The target is an SGNH/GDSL hydrolase family protein from Brevibacterium, and the binder is a nanobody; each chain is numbered sequentially from its first residue.

Target sequence: MKELDLTSRATWVFTGDSITQGVFHTYGSRSWVELVSEQVRWELRRVQDIVINSGVSAWTALEINADFEYLVGRFNPQVLNVSLGTNDALDGESGLTNFQRRLAEIVQQGHGIRATVVLHTPVLVMPDAPVPRRKWMTAYAEAIRNVAEAEDALLVDHEQHWRQHFGAEAPTAWMDDSTHPNAVGHRHIAEITLQALRLGSLREPF

Starting nanobody, the first reference: QVQLQESGGGLVQAGGSLRLSCAASGNSRALLRMGWYRQAPGKEREFVAAINIIGRTNYADSVKGRFTISRDNAKNTVYLQMNSLKPEDTAVYYCASMNYDYWGQGTQVTVSS

Every structure and every binding effect described here is computed, and none has been measured.

The first mutant carries L32D, in CDR1 of the nanobody. In the reference, L32 rests its aliphatic side chain against S57, in a loop of the target. The mutation puts a short, negatively charged side chain in its place. It is predicted to be strongly deleterious, and the reference stands. The model no longer finds a reliable placement for the nanobody, so D32 has no contacts worth interpreting. A likely reason is that a charged carboxylate is a poor substitute for a greasy side chain at this contact.

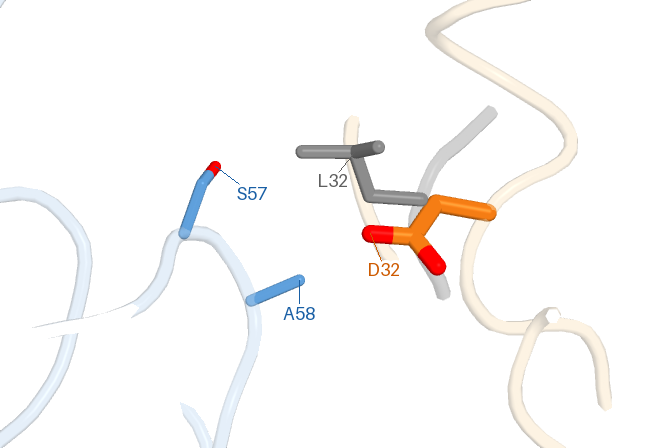
L32D in close-up, with the old side chain in gray, the new one in orange and the target's S57 and A58 in blue. Each close-up shows one of several predicted models, with close polar atoms joined by dashes; some don't hold up in repeat predictions, and the text doesn't count them.

The next mutant combines R33S, in CDR1, with T57I, in CDR2. R33 lies against the target's A58 and T60 and forms a salt bridge with D91, on a target helix. T57 sits at the margin, only just within reach of the target's L62. Predicted affinity falls steeply for the pair, and the reference is kept. Again no dependable binding arrangement emerges. Serine is short and uncharged, so losing the partner for D91 probably contributes, but the pair alone cannot show how much each mutation matters.

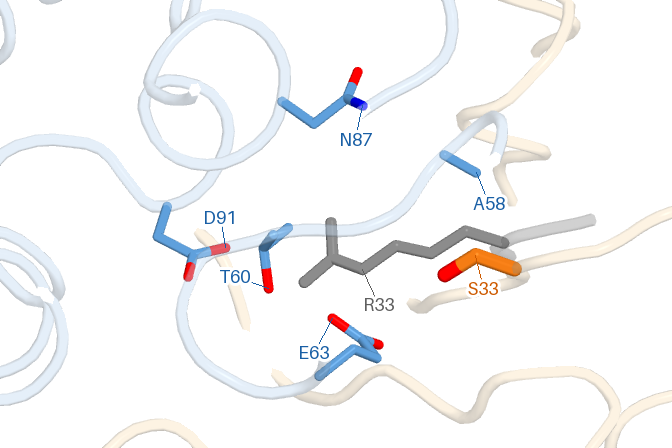
R33S in close-up, with the target's A58, T60, E63, N87 and D91.

D101P changes CDR3, where D101 touches P130 in a target loop. The mutation exchanges an acidic side chain for a compact, nonpolar one. It is predicted to be neutral, so the reference does not change. P101 keeps the contact with P130. Elsewhere the nanobody's R56 gains a salt bridge with the target's D67 and W103 comes to rest on P132, while R33 loses its contact with A58 and M98 loses a backbone hydrogen bond to R133. These gains and losses may roughly offset one another, and the negative charge of D101 does not seem essential.

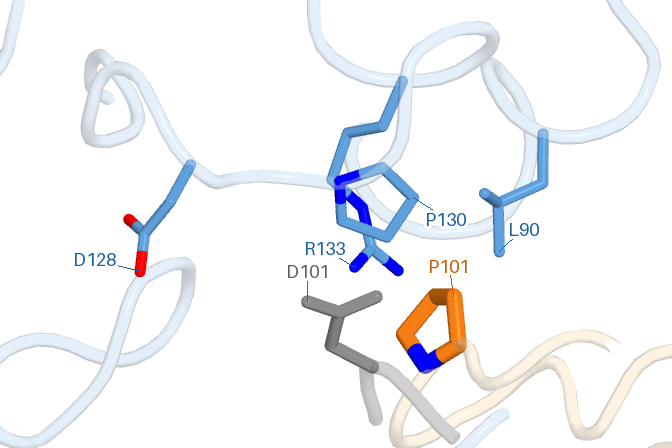
D101P in close-up, with the target's L90, D128, P130 and R133.

L32G returns to the CDR1 position that contacts the target's S57, this time removing the side chain altogether. The prediction is strongly deleterious, and the reference remains in place. As with L32D, the nanobody has no trustworthy placement on the target. Glycine brings no charge, so repulsion or buried charge cannot be the explanation here; the missing hydrophobic bulk is the more likely one, perhaps along with the extra flexibility that glycine gives a loop.

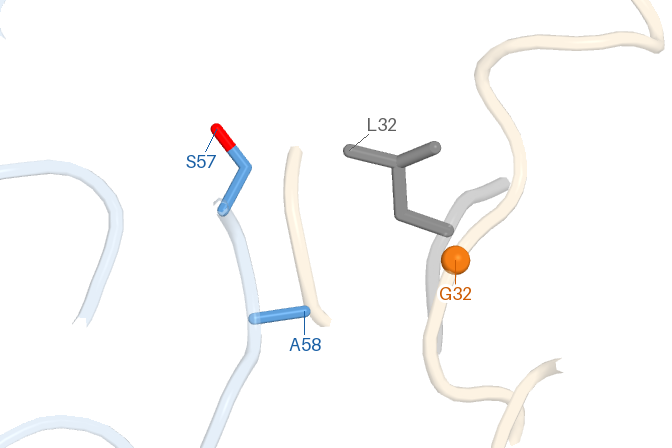
L32G in close-up, with the target's S57 and A58.

Another double mutant joins R33W, in CDR1, to N99V, in CDR3. R33 contributes its contacts with A58 and T60 and its salt bridge with D91, while N99 lies against A58 from the other loop. Both replacements are nonpolar or largely so, and tryptophan is also bulky. Together they are predicted to be severely deleterious; the reference is retained. No convincing complex is modelled. Tryptophan offers plenty of surface but no positive charge for D91, which may be part of the problem, though the contribution of N99V cannot be separated.

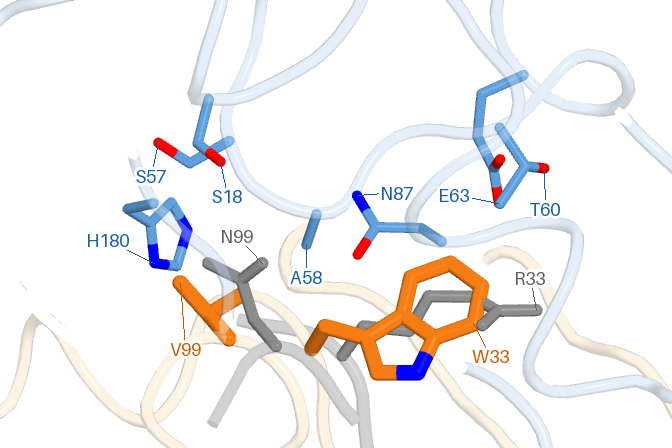
R33W and N99V in close-up, with target residues including S57, A58, T60 and N87.

T57F tests the edge of CDR2 by itself. T57 makes only marginal contact with the target's L62, and the mutation offers a large aromatic ring instead. Its predicted effect is neutral, leaving the reference as it was. F57 stays just as peripheral, near L62 without settling firmly against it. Around it, L32 gains a contact with A58, whereas R33 loses one there and both R56 and N58 lose theirs with L62. The simplest inference is that added size does little at a position with so little of the target nearby.

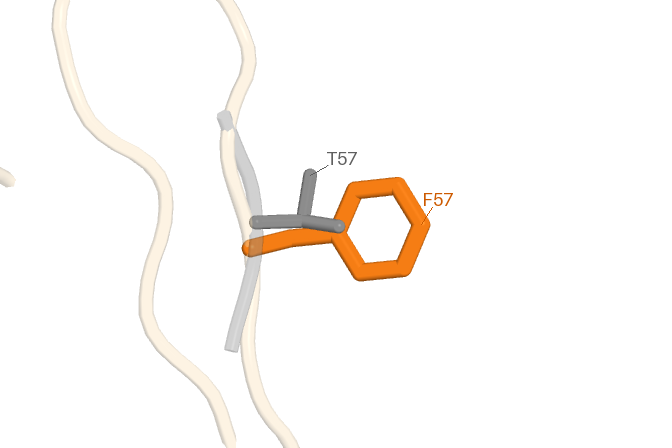
T57F in close-up, where no target residue is close enough to be drawn.

R33Y and N52Q are made together, in CDR1 and CDR2. R33 holds the salt bridge with D91 as well as contacts with A58 and T60; N52 rests on the target's W59 and hydrogen-bonds to E63. The first mutation trades a cation for an aromatic phenol, and the second lengthens a polar side chain while keeping its amide. Predicted affinity drops drastically, and the reference is not replaced. The complex is again not reliably modelled. Tyrosine can form hydrogen bonds but cannot supply arginine's positive charge, a plausible cause that remains entangled with the change at N52.

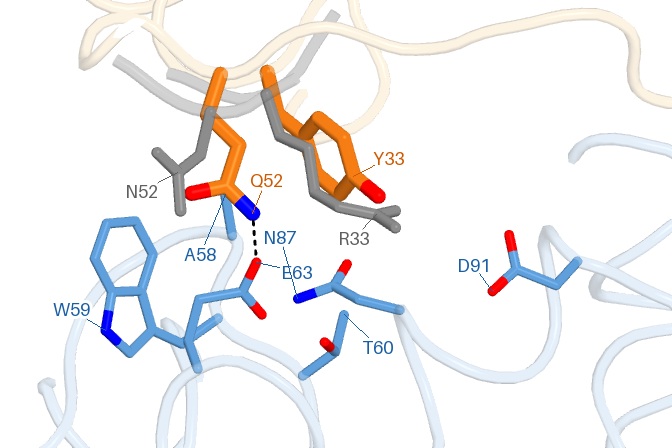
R33Y and N52Q in close-up, with target residues including W59, T60, E63 and D91.

R56N shortens a CDR2 side chain. In the reference, R56 lies along a target helix, touching L62, E63 and A66. The mutation keeps polarity but gives up the positive charge and much of the length. It is predicted to be deleterious, plainly though less drastically than the changes at L32, and the reference is unchanged. N56 still contacts E63 but no longer reaches L62 or A66. The smaller side chain probably covers too little of this helix.

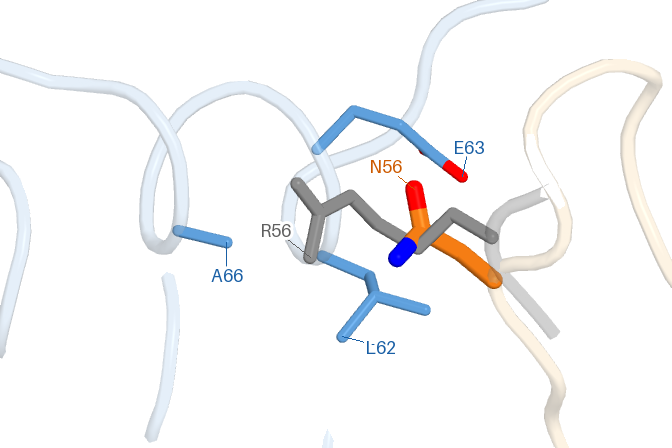
R56N in close-up, with the target's L62, E63 and A66.

With L32A, the CDR1 residue facing S57 stays nonpolar but becomes much smaller. This is a gentler change than adding a charge or removing the side chain entirely. Even so, the mutation is predicted to be strongly deleterious, and the reference is carried on. No dependable pose supports the mutant. Since alanine is hydrophobic, nonpolar character alone appears insufficient; the volume of leucine probably matters too.

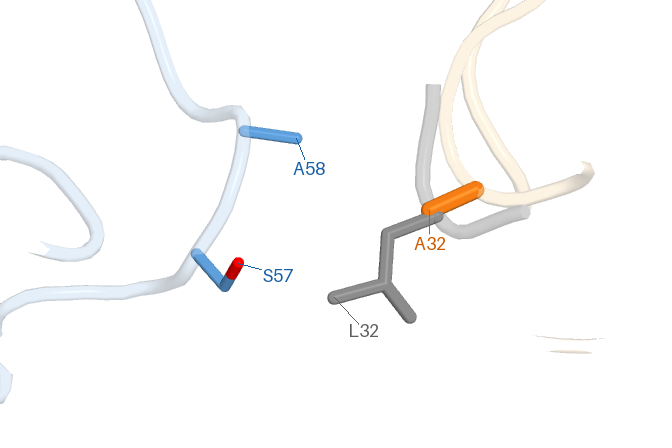
L32A in close-up, with the target's S57 and A58.

D101F revisits the CDR3 residue that touches P130, now replacing the acid with a large aromatic ring. The mutation is predicted to be beneficial, and this mutant becomes the reference. F101 contacts L90, P130 and P132, a broader nonpolar surface than D101 met. The improvement comes despite the loss of contacts between R33 and A58, and between R56 and both L62 and E63. An aromatic side chain plausibly suits this patch of leucine and prolines better than a charged one.

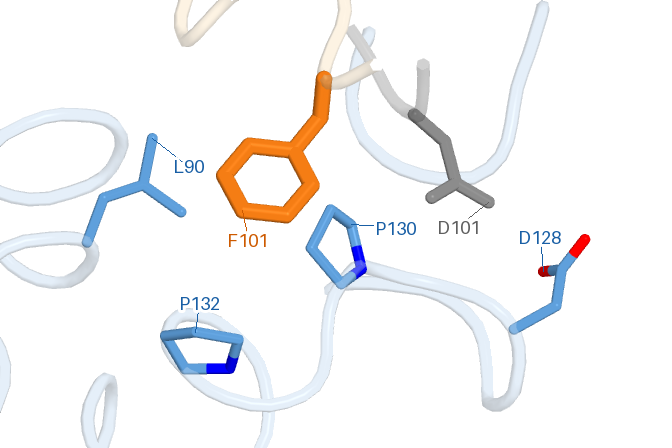
D101F in close-up, with the target's L90, D128, P130 and P132.

The following mutant adds R56Y and T57D, neighbors in CDR2, to that new reference. There R56 touches A66 and forms a salt bridge with D67, while T57 remains at the margin near L62. One mutation replaces a cation with an aromatic phenol; the other introduces an acid. The pair is predicted to be beneficial and becomes the reference. Y56 rests on E63 and A66, and D57 is as marginal as T57 was. Tyrosine's broad ring may compensate for the lost salt bridge with D67, but the benefit belongs to the pair, since neither mutation is tested alone.

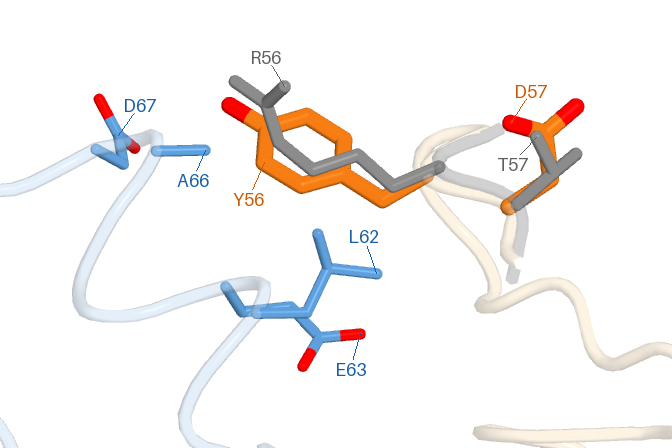
R56Y and T57D in close-up, with the target's L62, E63, A66 and D67.

F101L asks whether another hydrophobic side chain can serve in CDR3. F101 contacts L90, P130 and P132, and leucine keeps the nonpolar character without the ring. Predicted affinity falls sharply, so F101 stays in the reference. Yet L101 touches the same three target residues, and the contacts therefore do not explain the size of the loss. A preference for an aromatic ring at this position is a reasonable inference, but no more than that.

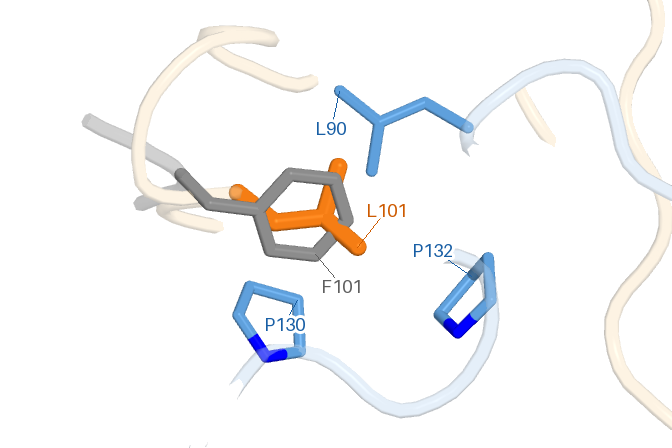
F101L in close-up, with the target's L90, P130 and P132.

L32Q brings a polar side chain, not far from leucine in size, to CDR1. In the current reference L32 lies against both S57 and A58. The mutation is predicted to be highly deleterious, and the reference holds. Q32 remains near S57, A58 and W59 but makes only weak contact with them. Because glutamine is not small, the loss suggests that bulk without hydrophobicity does not meet the need here.

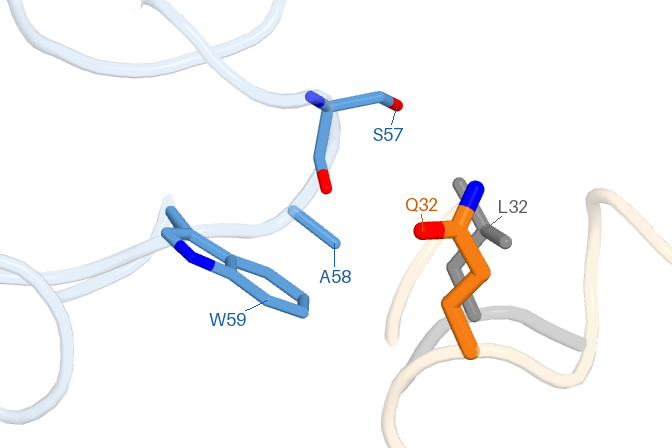
L32Q in close-up, with the target's S57, A58 and W59.

In the next mutant, N52S and N58G both trim CDR2. N52 rests on W59 and hydrogen-bonds to E63; N58 contacts L62 and hydrogen-bonds to D91. The combination is predicted to be deleterious, and the reference is kept. S52 still touches W59 and E63 but loses the hydrogen bond, while G58 is left with only faint contact with L62 and R102. New interactions appear, including a salt bridge between R33 and E63 and a backbone hydrogen bond from Y59 to N98, but K64 also comes near the like-charged R101 of the target. Losing two polar side chains' hydrogen bonds probably costs more than these gains return, with the shares of the two mutations unresolved.

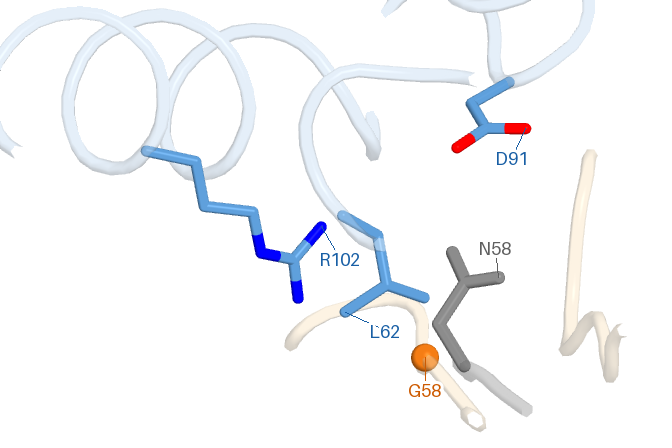
N58G in close-up, with the target's L62, D91 and R102.

N99D alters a CDR3 residue that rests on the target's A58. The side chain keeps nearly the same size but becomes negatively charged. This mutation is predicted to be beneficial, and its mutant becomes the reference. D99 retains the contact with A58, and its backbone gains a hydrogen bond to R133. W103 now touches P132, while F101 gives up its own contact there. An acid may also be favorable near the basic R133, although no salt bridge between them is modelled.

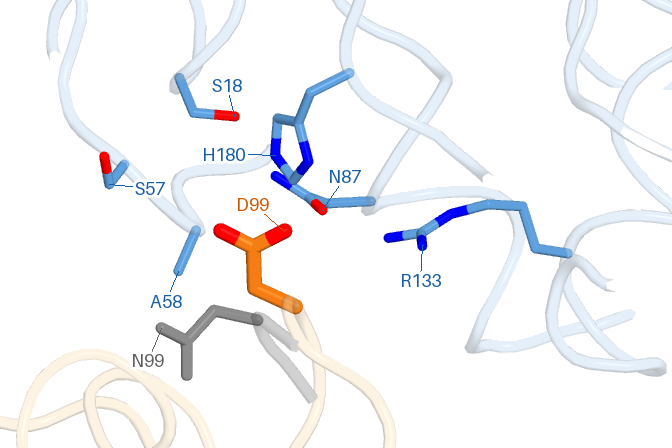
N99D in close-up, with target residues including S57, A58, N87 and R133.

This last reference is the best design overall, predicted to be far better than the starting nanobody. It carries R56Y, T57D, N99D and D101F.

Final nanobody: QVQLQESGGGLVQAGGSLRLSCAASGNSRALLRMGWYRQAPGKEREFVAAINIIGYDNYADSVKGRFTISRDNAKNTVYLQMNSLKPEDTAVYYCASMDYFYWGQGTQVTVSS

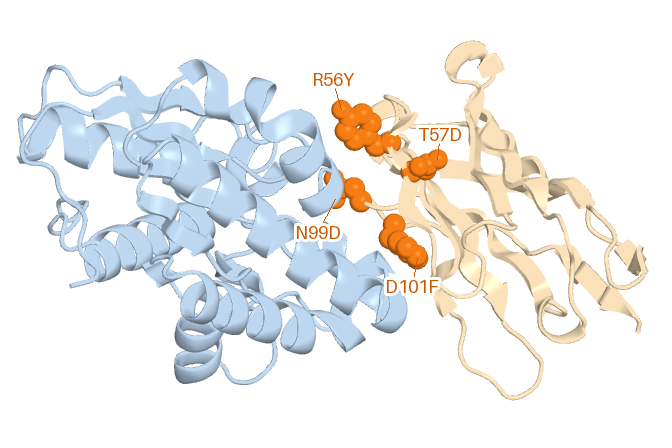
The whole final complex, with the target in pale blue, the nanobody in pale orange and the side chains that differ from the start as orange spheres.

Taken together, the predictions favor a binder that meets this target with distinct chemistry at each loop. In CDR1, position 32 calls for a side chain both hydrophobic and sizable against S57 and A58: acidic, polar, small and absent side chains all fare badly. Position 33 appears to want a positive charge for D91, and serine, tryptophan and tyrosine all coincide with large losses, but always beside a second mutation, so that lesson stays provisional.

In CDR2, position 56 favors a side chain long or broad enough to cover the helix around E63 and A66. Arginine and tyrosine both serve, and asparagine falls short. Position 57 is peripheral and tolerates phenylalanine; aspartate there is known only from a beneficial pair. N52 and N58 are best kept as hydrogen-bonding residues facing E63 and D91, though their separate importance is untested.

In CDR3, position 101 favors an aromatic ring over L90 and P130. Aspartate and proline are weaker choices, and leucine is a poor replacement for phenylalanine despite similar contacts. At position 99, aspartate is preferred to asparagine beside A58 and R133, while valine is seen only in a failed pair. What the predictions advise against is shrinking or polarizing L32, giving up the charge of R33 without good reason, and judging a mutation by its list of contacts alone.